Engineer: How does an antibody grip a loop of mostly small residues, flanked by helices rich in acidic side chains? That is the problem at this site on a nucleotide pyrophosphohydrolase from Clostridia.

The target: MRTQEEIMQKVNYYKKKLADAMEEKEEFAGTSYPELDLIIFSLVDKLEALLWVLEIDLPEGDILDRIVGINH

The starting Fv: VH: QVQLQQSGAELVKPGASVKLSCKASGYNFTNYYMQWVKQRPGQGLEWIGEIWVRFRKTNYNQKFKGKATLTVDTSSSTAYMQLSSLTSEDSAVYYCANGEIGEDYWGQGTTLTVSS VL: DVVMTQTPLSLPVSLGDQASISCRSSQSVLVKSGFNALHWYLQKPGQSPKLLIYKASERLSGVPDRFSGSGSGTDFTLKISRVEAEDLGVYFCSQGSRGTVTFGGGTKLEIK

This is the structural model for those sequences.
Amino acid sequence: MRTQEEIMQKVNYYKKKLADAMEEKEEFAGTSYPELDLIIFSLVDKLEALLWVLEIDLPEGDILDRIVGINH
Amino acid sequence: QVQLQQSGAELVKPGASVKLSCKASGYNFTNYYMQWVKQRPGQGLEWIGEIWVRFRKTNYNQKFKGKATLTVDTSSSTAYMQLSSLTSEDSAVYYCANGEIGEDYWGQGTTLTVSS
Amino acid sequence: DVVMTQTPLSLPVSLGDQASISCRSSQSVLVKSGFNALHWYLQKPGQSPKLLIYKASERLSGVPDRFSGSGSGTDFTLKISRVEAEDLGVYFCSQGSRGTVTFGGGTKLEIK
């Protein structure tokens, strides 16, 4: 069984990858970019699952703002 | 098969607010952005903004911040745009549109007339 | 904001002519993903805009091969090799770089 520390290390890894993908996404507007969008959805889904295992509740709101902290 | 059905024409008074709708069918509504575009008679197109439906994350043209508010109802696959403090300059046809790179879907447009 | 300048404003043609429409951006529209976020639309009277060309040069499925897009960075061209009656209307370029969308002013393709 993975330790809480090992699980948190994976969370931090996915947060970094999500932040990088979001920076790329915010370079353009006006259309969906499905390959990048699917990567972002997968990273969010993985993060949600791991945070649930860690018993870290996310309050109501935008998970992107809470996890990545990218605001414009 | 993909269809964006917009709400009907609106005639409203200056100073009022209006909420326009765009009902999507034929695709997974939460996988895409929905954007809104304004077209005044005899003028070009203006991008109002977009909403990333999955996350309800909005991105507005600065010109329309405070004027337009984009929302969605995922249970009915419907996008909304509320326009506030209406003036005659808000009289236009408004389109909703979605699409990925290499695809293109637009609603039929909603005509808004703000009588002075 | 990225300003899109489209010329000419009106382009009268005879059927069968070649037509060429220019779109210039005030800043490069090349995004980090490696494509030009520049698109071409046709709007016929009473209709919504329809995408023709995306990423500067890629035809949308179902668009005839007489339409071609070219250019990079700031200067872009839409060409129609043999204009047909169904091609008449107003053409818009658009850009979607830097997190915003802006449109060109439009070019009306019409019969002489």

Analyst: The site offers backbone for hydrogen bonds, charges to pair and some hydrophobic surface. Every structure and effect here is predicted, with no binding measurements behind it. HC and LC mark the antibody's heavy and light chains, each numbered sequentially, and unprefixed residues are the target's. Each step is compared with the reference, the best design so far.

Engineer: Suppose I claim that HC Glu50 to Phe with LC Val31 to Leu impairs recognition. True?

Analyst: True, recognition is predicted to suffer. HC Glu50, in CDR-H2, hydrogen-bonds to the Gly30 backbone, which Phe cannot do, and CDR-H3 loses its backbone bonds to Ser32 too. LC Leu31 packs more closely on Glu27 and Phe28, apparently without compensating.

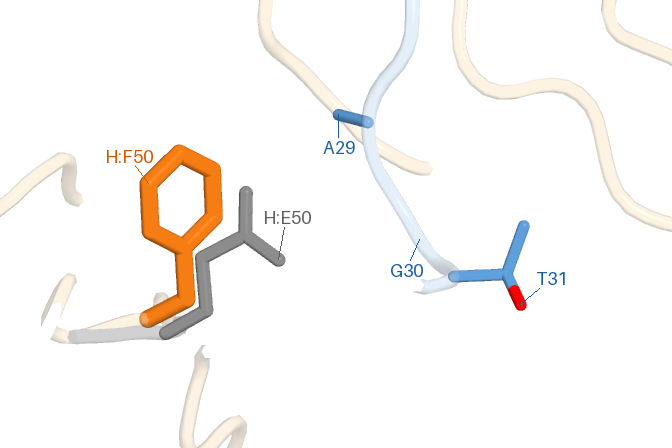
HC Glu50 to Phe near Ala29, Gly30 and Thr31, with the old side chain gray, the new one orange and target residues blue. Dashes in these pictures mark polar contacts in a single prediction; the discussion ignores those that don't recur across predictions.

Engineer: Say whether HC Glu50 to Lys with LC Ser33 to Met raises binding.

Analyst: It doesn't; predicted binding falls sharply, with no reliable pose. Lys cannot accept a hydrogen bond as Glu can, and Met gives up the bond from LC Ser33, in CDR-L1, to Glu24. Either could be responsible.

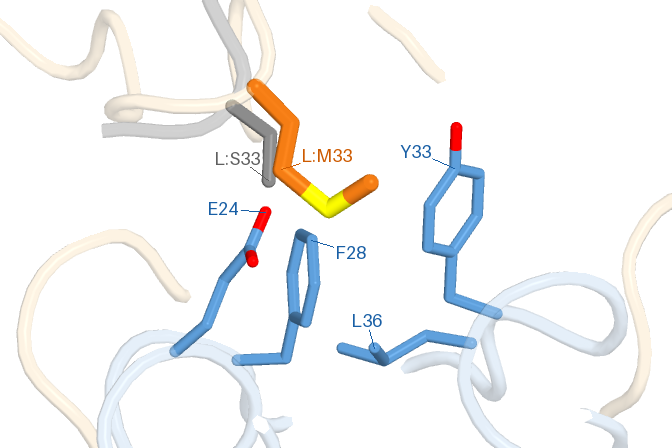
LC Ser33 to Met beside Glu24, Phe28, Tyr33 and Leu36.

Engineer: Is the variant with HC Asn59 to Phe and LC Ser97 to Gln a poorer binder?

Analyst: Yes, it is expected to be poorer. The original residues only graze the target, HC Asn59 at Ala29 and LC Ser97 at Glu27 and Phe28. The new placement is uncertain, so contacts don't explain the drop.

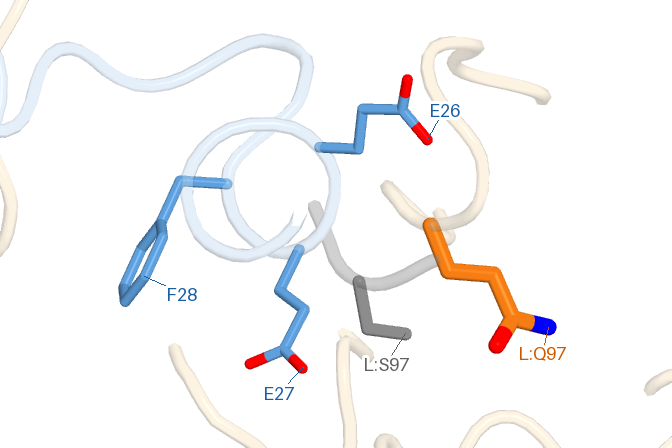
LC Ser97 to Gln near Glu26, Glu27 and Phe28.

Engineer: LC Phe35 to Ile, LC Gly96 to Leu and LC Gly99 to Leu would impair recognition. True?

Analyst: True, as modelled, and the pose becomes unclear. LC Phe35 rests on the target's Tyr33, while the CDR-L3 glycines bond backbone to backbone with Ala29 and Glu27. Leucine may crowd that close approach, though no mutation is isolated.

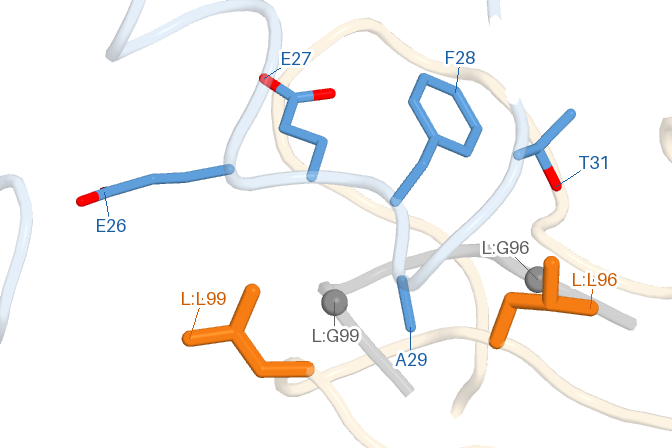
LC Gly96 to Leu and LC Gly99 to Leu along Glu26 through Ala29 and Thr31.

Engineer: Do HC Trp52 to Ile and LC Arg98 to Glu raise binding?

Analyst: They don't; they lower predicted binding and leave no dependable pose. HC Trp52 spreads over Met22, Lys25, Asp37, Ile40, Phe41 and Leu64, more than Ile is likely to cover. LC Arg98 makes a backbone bond to Glu27, and an acid there may be repelled.

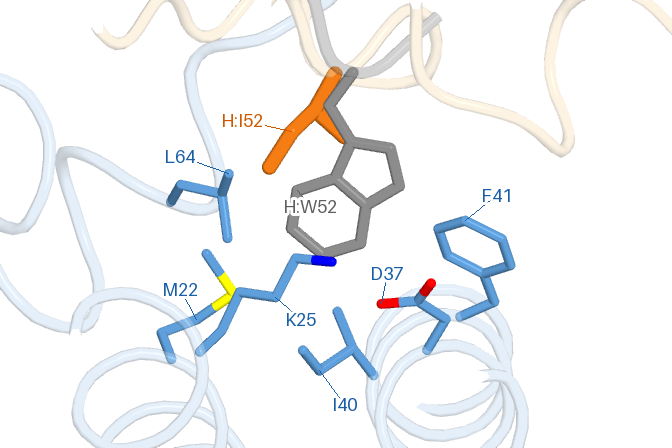
HC Trp52 to Ile amid Met22, Lys25, Asp37, Ile40, Phe41 and Leu64.

Engineer: Do HC Tyr33 to Asp and LC Gly99 to Lys make a poorer binder?

Analyst: No, a better one by prediction, and it becomes the reference. In CDR-H1, HC Tyr33 lies against Ser32, whereas Asp forms a salt bridge with Lys25, despite the like charge of nearby Asp37. LC Lys99 trades the backbone bond to Glu27 for contact with Glu26. Both plausibly complement local charges, and LC position 99 evidently has room for a side chain.

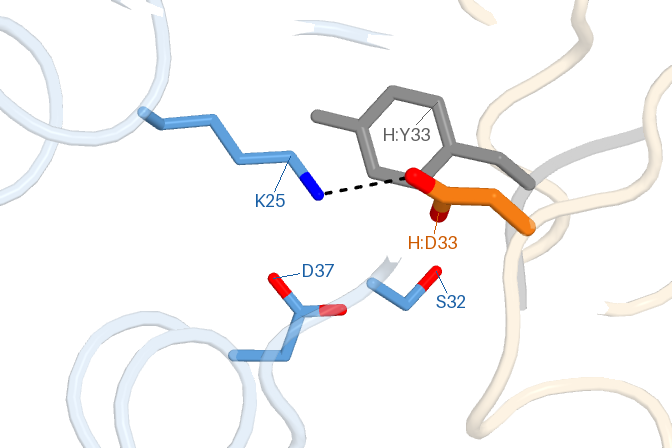
HC Tyr33 to Asp among Lys25, Ser32 and Asp37.

Engineer: HC Glu100 to Gln, HC Ile101 to Met and LC Ser33 to Lys would impair recognition. True?

Analyst: Not true; computed recognition improves, and all three carry forward. HC Gln100 keeps the packing on Ser32 and Pro34 while shedding a negative charge. HC Met101 lies on Phe28 and Thr31, giving up isoleucine's contacts with Ser32 and Tyr33. LC Lys33 replaces hydrogen bonds to Glu24 and Glu27 with a Glu24 salt bridge and packing on Phe28. The more positive surface probably suits this acidic site.

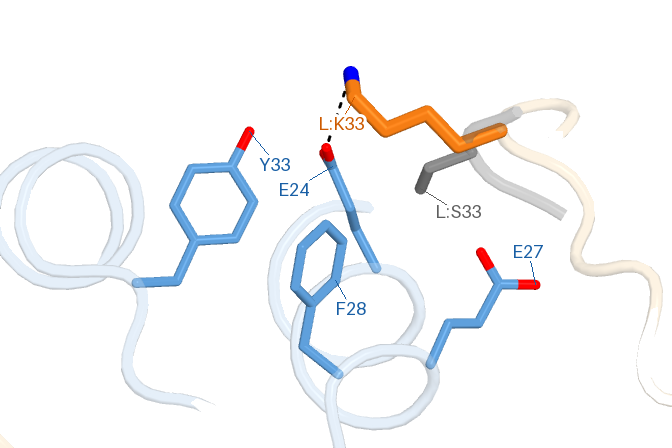
LC Ser33 to Lys with Glu24, Glu27, Phe28 and Tyr33.

Engineer: Say whether HC Asp33 to Tyr, HC Gln35 to Phe and LC Lys99 to Arg raise binding.

Analyst: They don't; predicted binding drops steeply and the pose moves. HC Tyr33 loses the Lys25 salt bridge, HC Phe35 loses glutamine's hydrogen bond to the Gly30 backbone, and LC Arg99 touches Glu26 without lysine's backbone bond. Several polar anchors vanish together, so blame can't be divided.

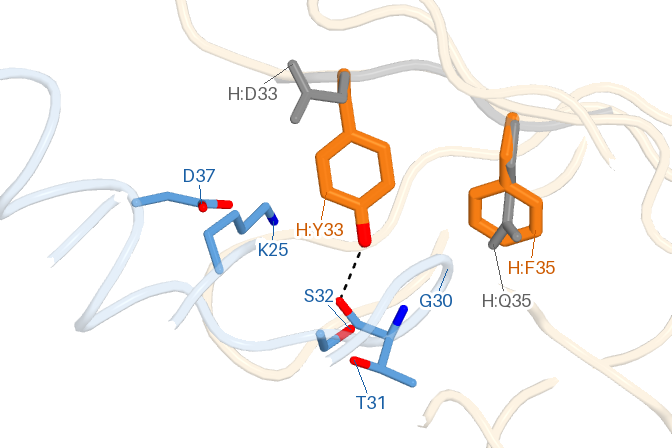
HC Asp33 to Tyr and HC Gln35 to Phe near Lys25, Gly30, Ser32 and Asp37, with the old binder overlaid on the new pose.

Engineer: Is the variant with HC Asp33 to Pro, HC Gln100 to Glu and LC Lys99 to Gly a poorer binder?

Analyst: Yes, far poorer in the prediction, with no trustworthy pose. Proline cannot pair with Lys25, and the reversions restore an acid and remove the lysine lying on Glu26. That probably undoes much of the charge matching.

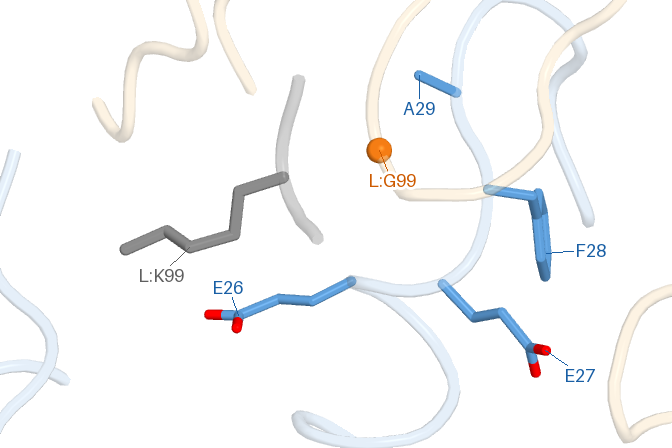
LC Lys99 to Gly beside Glu26, Glu27, Phe28 and Ala29.

Engineer: HC Gly99 to Thr, LC Lys33 to Pro and LC Gly96 to Asp would impair recognition. True?

Analyst: True, severely, according to the prediction, and the placement is unresolved. These glycines make backbone bonds to Ser32 and Ala29 respectively, where larger residues may not fit. Proline also removes the charge that pairs with Glu24.

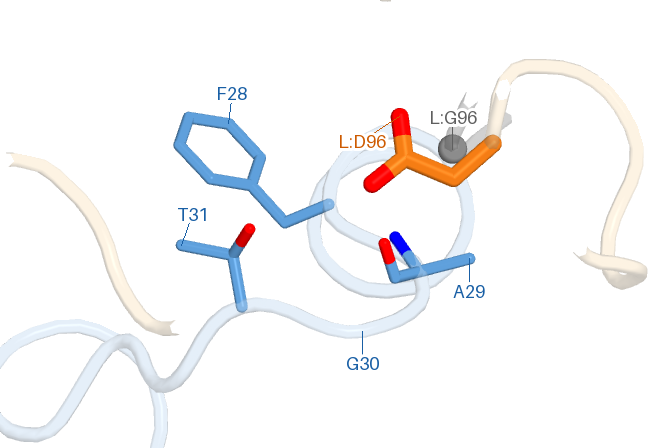
LC Gly96 to Asp near Phe28 through Thr31, with the variant overlaid on the earlier pose.

Engineer: Do HC Asp33 to Gln and LC Val101 to Trp raise binding?

Analyst: They don't; modelled binding is much lower. Neutral HC Gln33 scarcely reaches Lys25, Ser32 or Asp37. LC Trp101 extends valine's Ala29 contact to Gly30, but its bulk may contribute to the accompanying shift in pose.

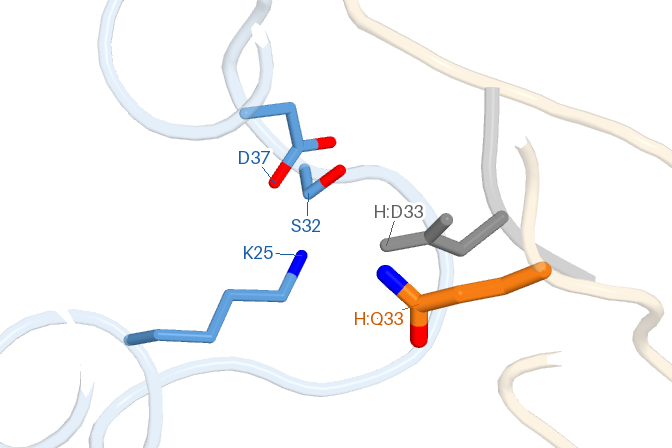
HC Asp33 to Gln near Lys25, Ser32 and Asp37.

Engineer: Do HC Met101 to Leu and LC Lys33 to Tyr give a poorer binder?

Analyst: Yes, a far poorer one is predicted. HC Leu101 gains a backbone bond to Ser32 and touches Tyr33, while LC Tyr33 hydrogen-bonds to Glu24 in place of the salt bridge. Both leave Phe28. I infer that the new contacts are worth less than that charge pair and packing.

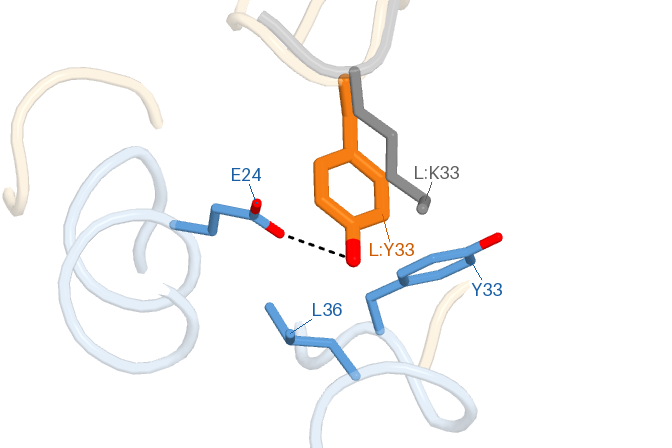
LC Lys33 to Tyr near the target's Glu24, Tyr33 and Leu36, with the old binder overlaid on the new pose.

Engineer: HC Phe55 to Leu, LC Val31 to Tyr and LC Thr100 to Met would impair recognition. True?

Analyst: True, computed recognition declines, and the binder repositions. HC Phe55 covers Asp37, Ile40, Phe41 and Leu64, but Leu meets only Met22. LC Tyr31 swaps Glu27 for Phe28 and a hydrogen bond to Glu24, and LC position 100 stays peripheral. Lost aromatic packing is a plausible cause.

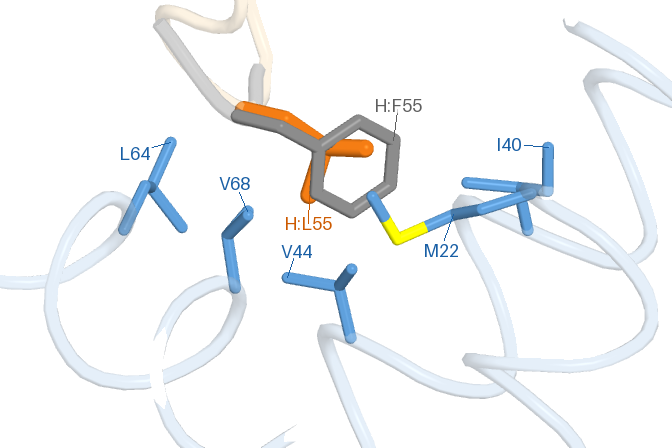
HC Phe55 to Leu near Met22, Ile40, Val44, Leu64 and Val68, with the old binder overlaid on the new pose.

Engineer: Say whether HC Gln100 to Trp with LC Thr100 to Leu raises binding.

Analyst: It doesn't; it lowers expected binding. HC Trp100 touches the same Ser32 and Pro34, and LC Leu100, like Thr, only brushes Ala29. The bulk finds no new partners, and CDR-H2 contacts rearrange, but the cause remains unclear.

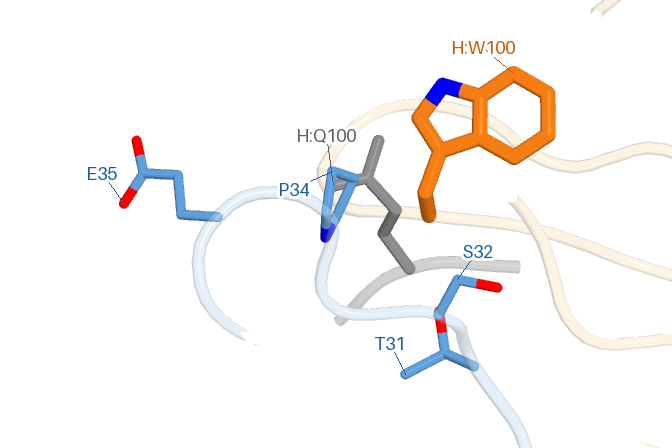
HC Gln100 to Trp beside Thr31, Ser32, Pro34 and Glu35.

Engineer: Is the variant with HC Arg54 to Lys and LC Ala37 to Asn a poorer binder?

Analyst: No, it is predicted to bind better and becomes the reference. HC Lys54 keeps arginine's packing on Phe41 and also reaches acidic Asp37. LC Ala37 hardly meets Glu27, whereas the Asn amide hydrogen-bonds to its backbone. Either addition could account for the gain.

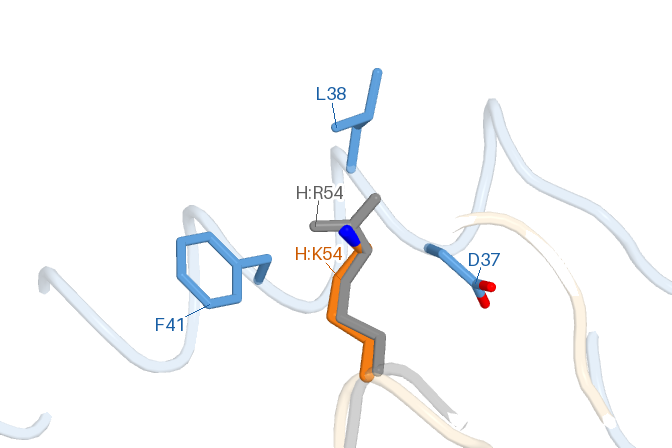
HC Arg54 to Lys against Asp37, Leu38 and Phe41.

Engineer: HC Asp33 to Asn with HC Gly99 to Ala would impair recognition. True?

Analyst: True, as predicted. HC Asn33 retains the backbone bond to Ser32 but loses the Lys25 salt bridge, while HC Ala99 keeps its Ser32 bond and adds another. Since Asn resembles Asp in shape, this suggests the charge matters, though alanine may contribute.

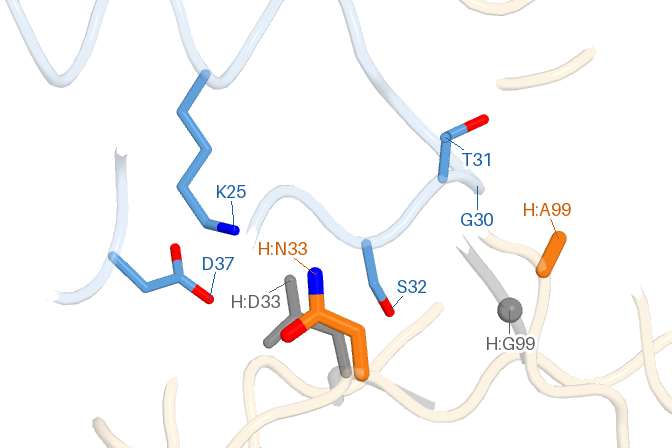
HC Asp33 to Asn and HC Gly99 to Ala near Lys25, Gly30, Ser32 and Asp37.

Engineer: Which design comes out best overall?

Analyst: The one carrying HC Asp33, HC Lys54, HC Gln100, HC Met101, LC Lys33, LC Asn37 and LC Lys99. It is predicted to bind far better than the start, with a confidently modelled interface.

Its sequences: VH: QVQLQQSGAELVKPGASVKLSCKASGYNFTNYDMQWVKQRPGQGLEWIGEIWVKFRKTNYNQKFKGKATLTVDTSSSTAYMQLSSLTSEDSAVYYCANGQMGEDYWGQGTTLTVSS VL: DVVMTQTPLSLPVSLGDQASISCRSSQSVLVKKGFNNLHWYLQKPGQSPKLLIYKASERLSGVPDRFSGSGSGTDFTLKISRVEAEDLGVYFCSQGSRKTVTFGGGTKLEIK

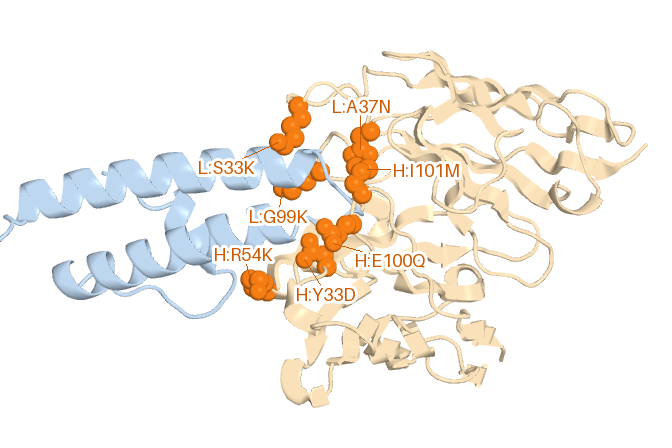
The final complex, with the target pale blue, the binder pale orange and mutated side chains as orange spheres.

Engineer: So what does this target want?

Analyst: The predictions favor matched charges: HC Asp33 facing Lys25, and lysines at LC 32, LC 33, LC 99 and HC 57 facing Glu23, Glu24, Glu26 and Asp65. They favor hydrogen-bonding side chains for exposed backbone, with HC Gln35 and HC Glu50 at Gly30 and LC Asn37 at Glu27. They keep glycine at HC 99 and LC 96, where the backbones meet.

For packing, they favor aromatic HC Trp52 and HC Phe55 around Leu64 and the neighboring helices, HC Lys54 on Phe41, flexible HC Met101 on Phe28, and neutral HC Gln100 over Ser32 and Pro34. They argue against removing salt bridges, shrinking those aromatics, or adding bulk at polar anchors and peripheral positions. Since mutations come in groups, each single-position preference remains an inference.